Designing a minibinder for a periplasmic heavy metal sensor

The target is a periplasmic heavy metal sensor from Roseococcus, possibly just one domain of the protein.

Target sequence: MKIVTTTRVAALCVGLGLPLAAAAQEQRAASVQAPAGAANQARRTQHLTQEQMMQQVEAHLGSLRSQLGITPAQEPQWQEFAKVQRDNAVAMRQRFTQRGTQLAQMSAADNMLDYAQITELLAQERMRLATAFRGLYDVMSAEQKQRADVIFRTPQQQQRQRGAARPG

The site spans several target helices and mixes polar and hydrophobic side chains. The binder is a helical miniprotein of 73 residues.

Starting binder: DEEEEIIEELKEELEEIENSDDDDEKKSKKAEKLKIKITLKIYSFYLNGKSLEDMLRLNDLAVKAQKIEKKAN

Predicted structure:
């Protein structure tokens, strides 16, 4: 197995089922196309993608909420975490859209700067999300913390626990 | 590893559209569908904390699909 620089969180190992894309994608592909301008079609496609992104965000949050067993007493901390994730997702979508419009005209220097700027934005988003999550984690029960520790394990941590834990 | 396989599969799907014998309108419809698929995968990677490098690879691929989509319109 090659060593990759990609970092994964354990959330992929939790089978929550995020079925939004398949159904919406199938319906969208069968739709009637107006012969009007490309501008109308591009606008309609952009709105669909934005709605599908938000559906993914809400499904991810609902799945995580369920896995963590968030209680009514923990709702304020949960809502703060969820708001940060939503705001982060919207900002990152806007930034990726901006990159897409500029990509054909970017020099190597432009692209190096653009990558650095997105790296900085992602780091800021991760910091805000981690801060909100700490607030939630600190009010969790020991059982909830154990579940969270499994959900958010890195690939490196997964390798250690696989070696120590024996699956039945 | 799994992300690499996903990205390579999407890249192959795009190349198949580009290199097909389909007319421009049919290529445009396939490219629109693929663009949506890639875009949703970007946000799946994002929500699951995958690398920025992989998300940008997917974003650049979606832009390429969008160019094929717009060429026919």
């Amino acid at each position: 197995m090659k060593i990759v620089t990609t970092t994964r969180v354990a959330a992929l190992c939790v089978g929550l089922g995020l079925p939004l894309a398949a159904a919406a994608q199938e319906q969208r592909a069968a739709s009637v196309q107006a012969p009007a301008g490309a501008a109308n079609q591009a606008r309609r496609t952009q709105h669909l993608t934005q709605e599908q992104m938000m559906q993914q965000v809400e499904a991810h949050l609902g799945s995580l909420r369920s896995q963590l067993g968030i209680t009514p007493a923990q709702e304020p901390q949960w809502q703060e975490f969820a708001k940060v994730q939503r705001d982060n997702a919207v900002a990152m979508r806007q930034r990726f859209t901006q990159r897409g419009t500029q990509l054909a005209q970017m020099s190597a220097a432009d692209n190096m700067l653009d990558y650095a700027q997105i790296t900085e934005l992602l780091a800021q988003e991760r910091m805000r999300l981690a801060t909100a999550f700490r607030g939630l984690y600190d009010v969790m029960s020991a059982e909830q913390k154990q579940r969270a520790d499994v959900i958010f394990r890195t690939p490196q941590q997964q390798q250690r626990q696989r070696g120590a834990a024996r699956p039945g | 590893d799994e992300e690499e396989e996903i990205i390579e599969e999407l890249k192959e799907e795009l190349e198949e559209i580009e290199n097909s014998d389909d007319d421009d309108e049919k290529k445009s419809k396939k490219a629109e569908k693929l663009k949506i698929k890639i875009t949703l995968k970007i946000y799946s990677f994002y929500l699951n904390g995958k690398s920025l490098e992989d998300m940008l690879r997917l974003n650049d691929l979606a832009v390429k699909a969008q160019k094929i989509e717009k060429k026919a319109n």

All structures and effects on binding here are computational judgments, not measurements. Each step mutates the current lead, initially the starting binder, and is compared with it. Binder residues are identified by position, while names such as F96 always belong to the target.

Step 1. What follows from Y to F at position 46 and D to G at position 60? The tyrosine packs against N88, A89 and M92 and hydrogen-bonds to E125 and the N88 backbone. The aspartate forms a salt bridge with R99 and contacts L103.

Result: The pair is predicted to be tolerated, and the lead stays. The hydrogen bonds and salt bridge disappear, but the binder shifts and positions 46 and 55 both reach L122. This added packing may compensate.

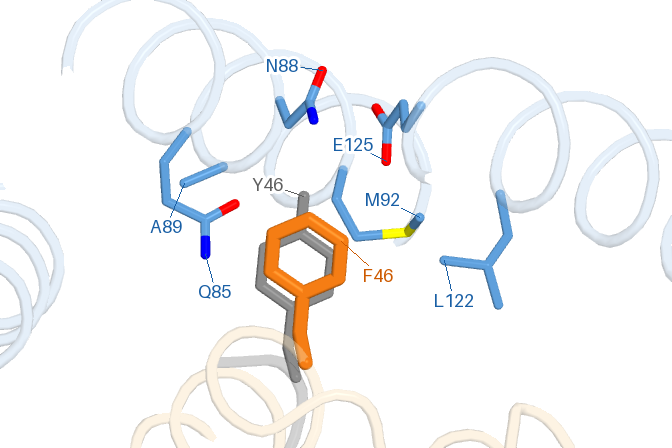
Y to F at position 46 near N88, M92 and E125, with the old side chain gray, the new one orange and target residues blue. Only one of the repeated predictions is pictured each time, with dashes for its possible hydrogen bonds; the discussion ignores those that don't recur across predictions.

Step 2. How does the binder fare with I to Y at position 36 and L to H at position 47? The isoleucine rests on T45, and the leucine on Q56, V57, H60 and Q85.

Result: The modelled interaction gets weaker. The tyrosine reaches T49 and Q52, but the histidine keeps only H60. A polar ring may fit this patch less well than leucine.

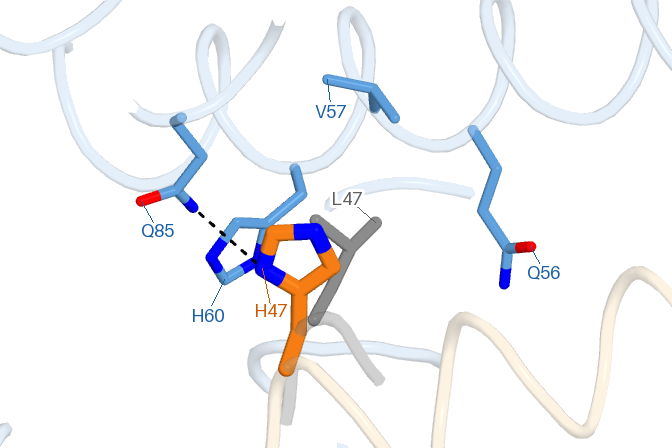
L to H at position 47, with Q56, V57, H60 and Q85.

Step 3. What about L to I at position 47 and L to F at position 52? The first leucine contacts Q56, V57, H60 and Q85. The second sits among F96, Y115, I118, T119 and L122.

Result: The calculation strongly disfavors the pair. The binder shifts, isoleucine retains only H60, phenylalanine loses Y115, and position 40 loses a hydrogen bond to Q56. Both replacements are hydrophobic, so shape probably matters.

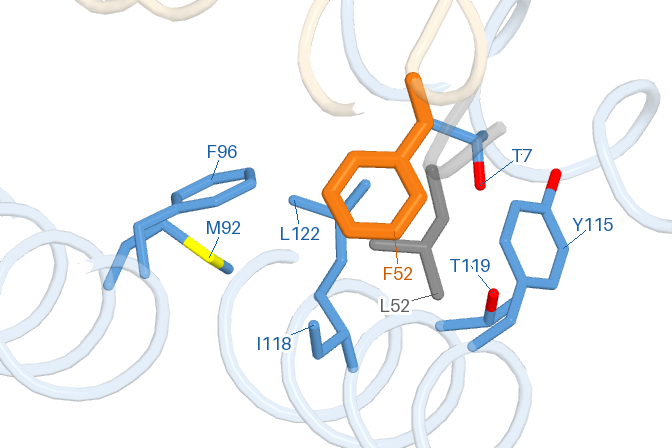
L to F at position 52, with F96, Y115, I118 and L122.

Step 4. What if K to E at position 35 accompanies L to F at position 52? The lysine only grazes T45, while the leucine occupies the hydrophobic patch around F96.

Result: This is predicted to diminish binding. Phenylalanine keeps the leucine's partners, glutamate still grazes T45, and position 53 gains a hydrogen bond to Y115. However, positions 32 and 36 lose Q41 and T45 respectively, perhaps because the bulkier ring displaces the binder.

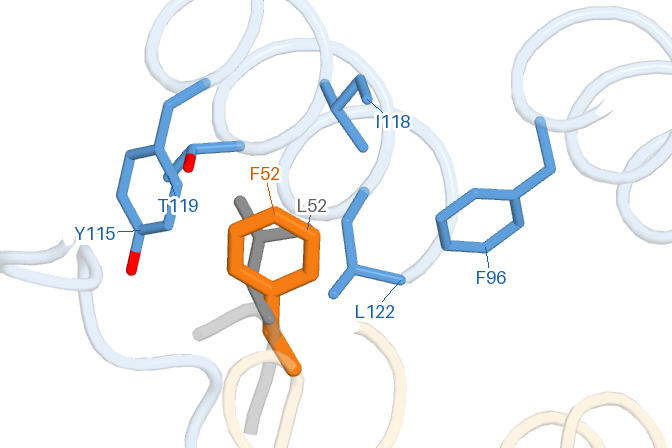
L to F at position 52, with F96, Y115, T119 and L122.

Step 5. What do K to P at position 50 and M to H at position 55 do? The lysine lies in a loop near the similarly charged R8, and the methionine packs against F96.

Result: The pair is predicted to be severely damaging, and the binder cannot be placed reliably. No contacts are available to explain this, though proline could distort the loop and histidine could suit F96 poorly.

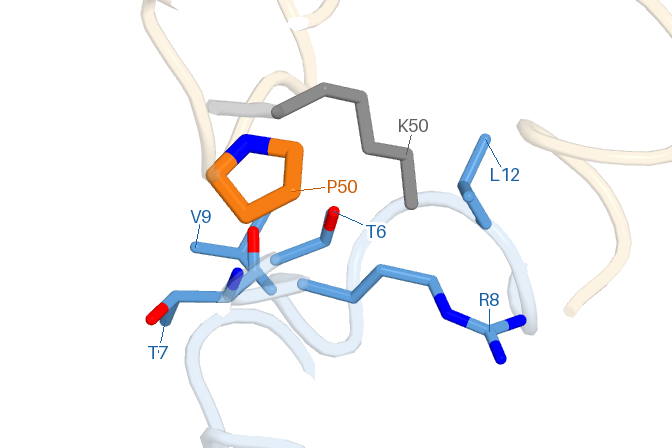
K to P at position 50, overlaid on the lead's pose near T7, R8 and V9.

Step 6. What comes of S to A at position 44 and K to S at position 50? The original serine brushes Q56, and the lysine is near R8.

Result: Predicted binding is essentially unchanged, so the lead stays. Alanine still brushes Q56, the new serine grazes R126, and position 43 gains a hydrogen bond to R93. The charge repulsion with R8 seems to matter little.

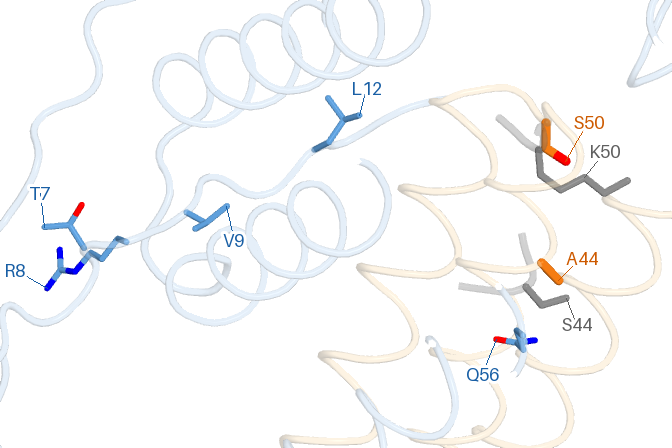
S to A at position 44 and K to S at position 50, with Q56 and R8.

Step 7. How are G to I at position 49 and L to F at position 52 received? The loop glycine lightly contacts R126, and the leucine sits in the F96 patch.

Result: The modelled interaction gets much weaker, with no dependable placement of the binder. The loop may need glycine's flexibility, but the phenylalanine also appears in other losing variants, so the cause is uncertain.

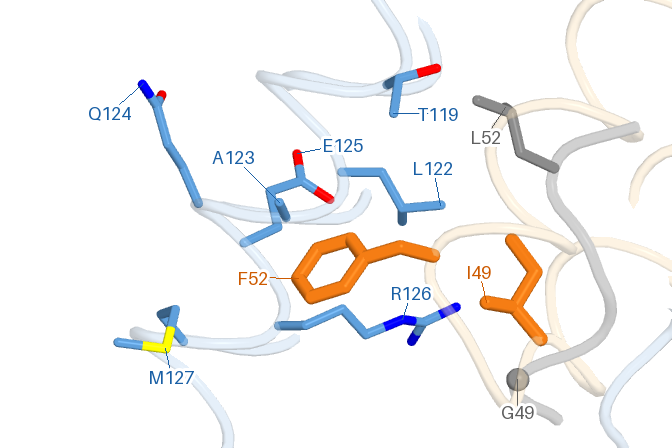
G to I at position 49 and L to F at position 52, overlaid on the lead's pose near L122 and R126.

Step 8. What happens with L to N at position 52 and L to D at position 56? Both leucines contact F96 and Y115, and the second also packs along R99.

Result: The calculation disfavors the pair. Asparagine hydrogen-bonds to R126 and aspartate forms a salt bridge with R99, but both leave F96, and position 60 loses its own bridge to R99. The new polar contacts apparently cannot repay the lost hydrophobic packing.

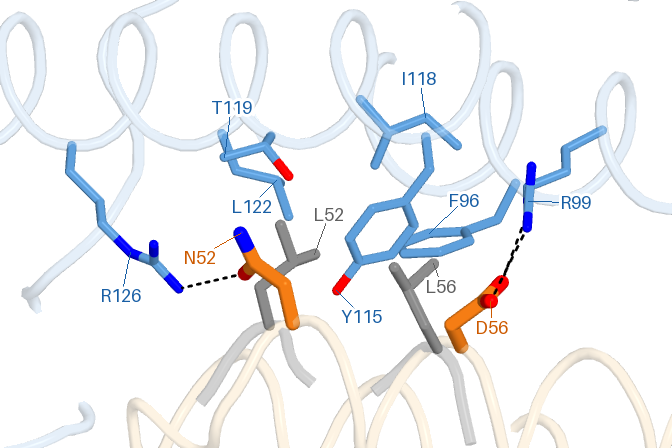
L to N at position 52 and L to D at position 56, with F96, R99 and R126.

Step 9. What is the effect of E to M at position 2 and Y to E at position 46? The glutamate has no persistent target contact. The tyrosine lies against N88, A89 and M92 and bonds to N88 and E125.

Result: Binding is predicted to diminish. Methionine makes no lasting contact, while the new glutamate packs only against M92 and sits near E125. Losing the ring and bringing negative charges together probably both hurt.

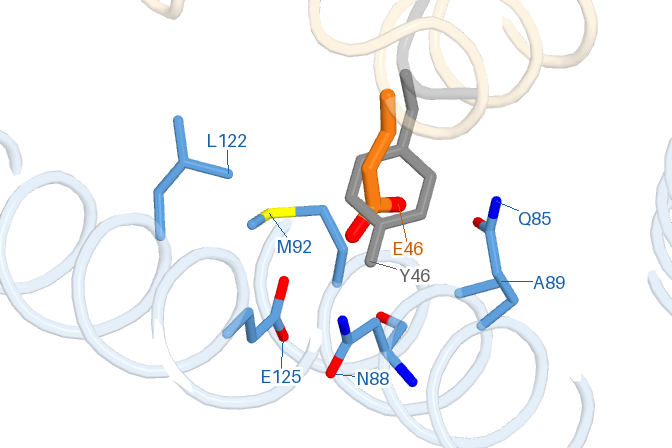
Y to E at position 46, with N88, M92 and E125.

Step 10. What about L to W at position 52 and E to N at position 69? The leucine occupies the F96 patch, and the glutamate just reaches T45.

Result: The modelled interaction weakens. Tryptophan leaves F96, Y115 and I118 to lie against T119, L122, A123 and R126, suggesting it is too large for the leucine's place. Asparagine has no stable contact.

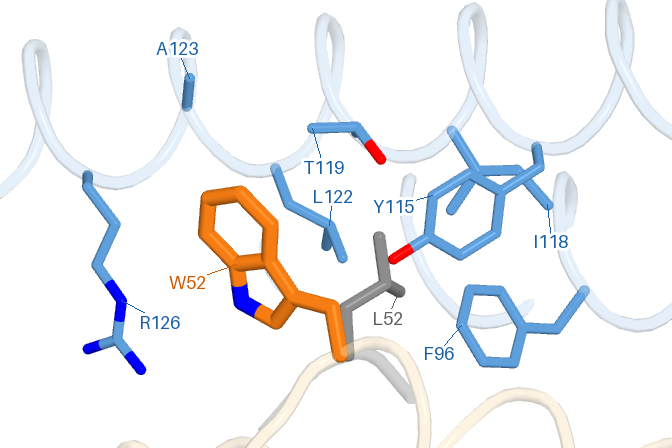
L to W at position 52, with F96, L122, A123 and R126.

Step 11. What follows from L to R at both positions 47 and 56? The first leucine contacts Q56, V57, H60 and Q85, and the second F96, R99 and Y115.

Result: The calculation heavily disfavors this variant and finds no convincing arrangement. Long charged side chains plausibly disrupt the packing, and the one at position 56 could repel R99.

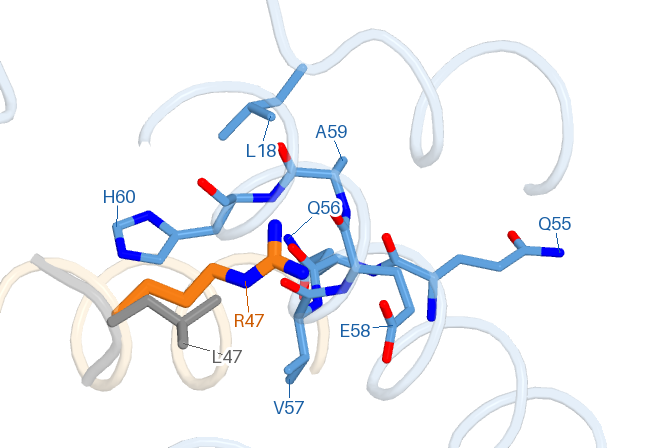
L to R at position 47, overlaid on the lead's pose near Q56, V57 and H60.

Step 12. How do E to F at position 32 and L to R at position 52 fare? The glutamate hydrogen-bonds to Q41 and T45, and the leucine sits in the F96 patch.

Result: They are predicted to be damaging. Phenylalanine trades the hydrogen bonds for packing against L48. Arginine bonds to T119 but abandons the rest of the patch, which likely suits a charge poorly.

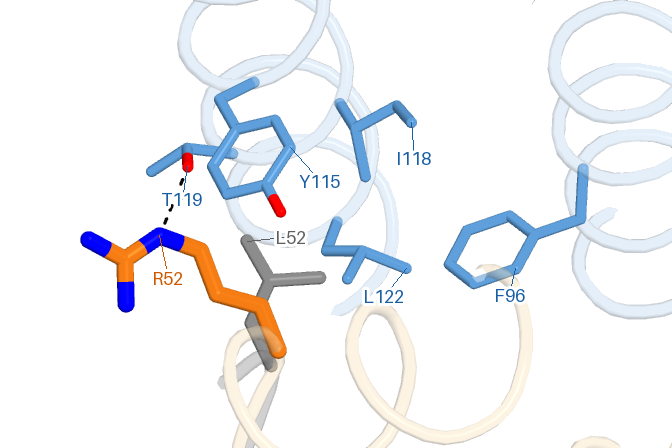
L to R at position 52, with F96, I118, T119 and L122.

Step 13. What do E to R at position 3 and Y to R at position 46 bring? The glutamate makes no regular target contact, while the tyrosine engages N88, A89, M92 and E125.

Result: Predicted binding drops sharply, and the binder's placement becomes uncertain. Although arginine could in principle pair with E125, it probably cannot replace the ring's packing.

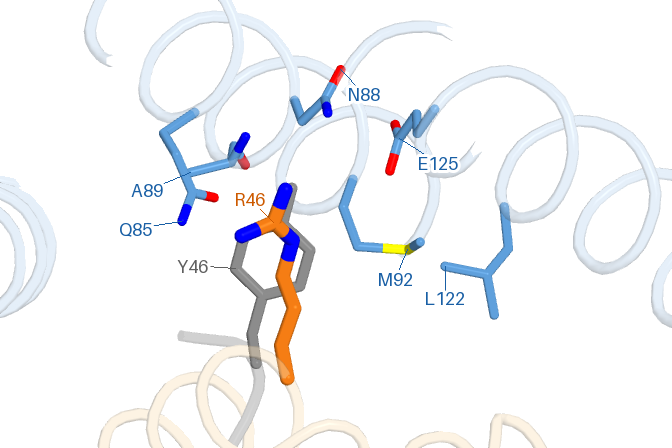
Y to R at position 46, with N88, M92 and E125.

Step 14. What happens with K to Y at position 35 and N to A at position 59? The lysine grazes T45, and the asparagine rests against F96.

Result: The pair is predicted to boost binding and becomes the current lead. Tyrosine packs against T45 and T49, and alanine keeps F96. As the binder shifts, position 69 gains a hydrogen bond to T45 and position 36 leaves it. The new ring and a less polar neighbor for F96 could each contribute.

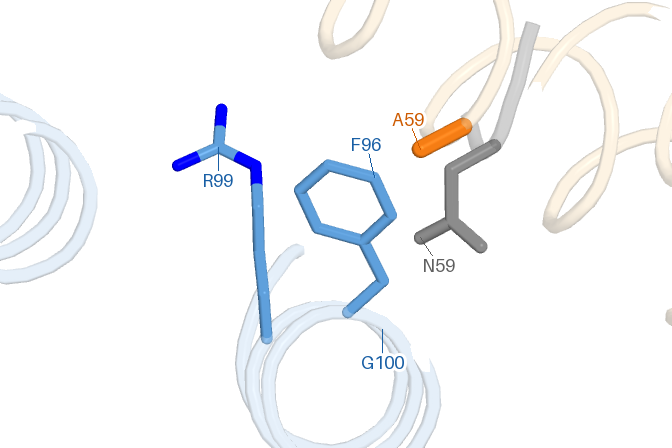
N to A at position 59, with F96, R99 and G100.

Step 15. What about K to I at position 33 and I to V at position 36? The lysine has no sustained contact, and the isoleucine now only skims T49 and Q52.

Result: The mutations are predicted to be tolerated but are not kept. Neither new residue holds a contact, and there was probably little to lose.

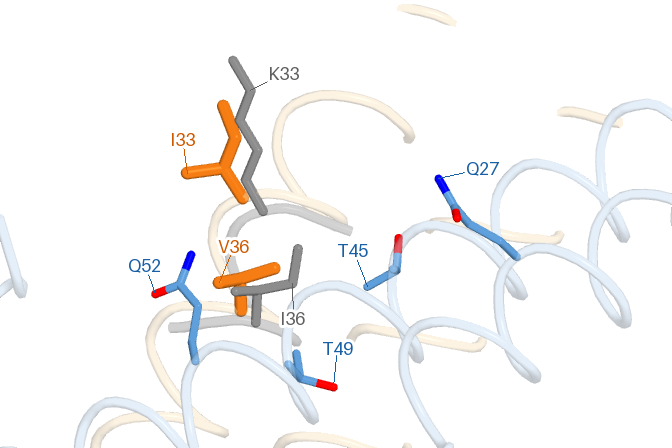
I to V at position 36, with T45, T49 and Q52.

Step 16. What comes of A to G at position 31 and L to N at position 40? The alanine has no lasting contact. The leucine packs against Q52 and Q56, with a backbone hydrogen bond to Q56.

Result: The modelled interaction gets stronger, and this becomes the current lead. Asparagine keeps the backbone bond and adds a hydrogen bond to Q52. Positions 35 and 44 gain bonds to Q46 and Q56 respectively, while position 46 loses L122. An amide likely suits these glutamines, though the glycine, which makes no contact, may help indirectly.

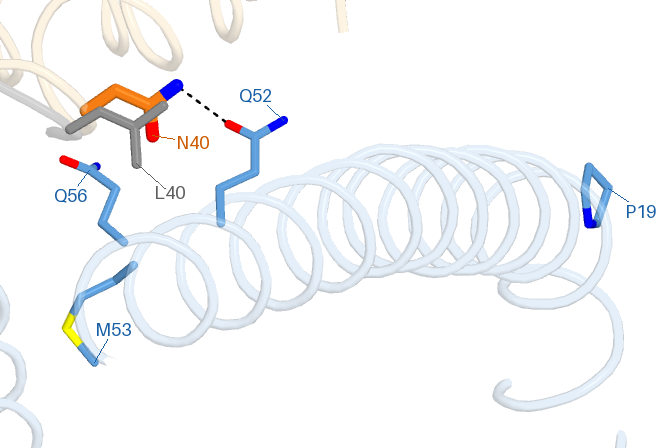
L to N at position 40, with Q52, M53 and Q56.

Step 17. What do Y to F at position 46 and L to Y at position 56 do? The tyrosine packs against A89 and M92 and bonds to E125 and the N88 backbone. The leucine contacts F96, R99 and Y115.

Result: The calculation disfavors the pair. Phenylalanine loses the hydrogen bonds but reaches L122, and the new tyrosine adds I118 and bonds to R99, D114 and the Y115 backbone. Yet positions 52, 60 and 63 lose F96, L103 and G100 respectively. Since phenylalanine was tolerated in step 1, crowding by the new tyrosine is a plausible cause.

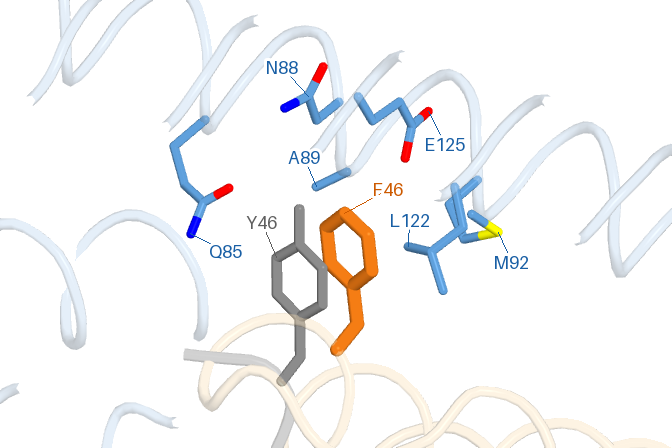
Y to F at position 46, with N88, M92, L122 and E125.

The best design comes from step 16 and is predicted to bind far better than the start, with a confidently modelled interface. It carries A to G at position 31, K to Y at position 35, L to N at position 40 and N to A at position 59.

Final binder: DEEEEIIEELKEELEEIENSDDDDEKKSKKGEKLYIKITNKIYSFYLNGKSLEDMLRLADLAVKAQKIEKKAN

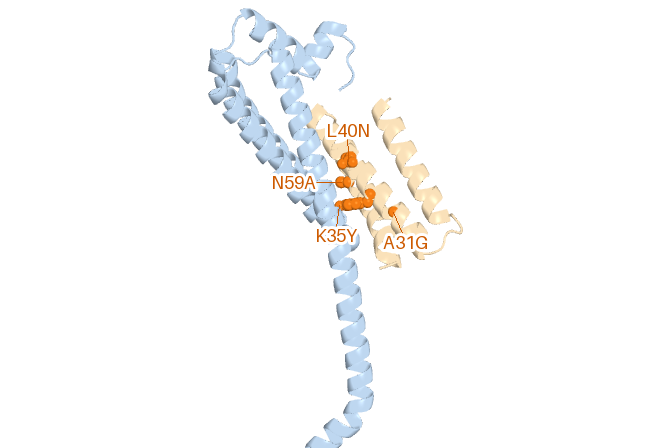
The whole final complex, with the target pale blue, the binder pale orange and the side chains that differ from the start as orange spheres.

What does this target want from a binder? Because mutations came in pairs, individual preferences are inferences. The predictions favor leucine at positions 52 and 56 against the patch around F96 and Y115, with methionine at 55 and alanine at 59 beside F96. They also favor leucine at 47 against V57 and H60, and an aromatic ring at 46 against A89 and M92, where tyrosine can also bond to N88 and E125.

Along the target's threonine- and glutamine-rich helix, they favor hydrogen-bonding side chains: glutamate at 32, tyrosine at 35 and asparagine at 40. Aspartate at 60 pairs with R99 but may be replaceable. The predictions argue against charges at 46, 47, 52 or 56, bulky rings at 52 or 56, and possibly against stiffening the loop at 49 and 50.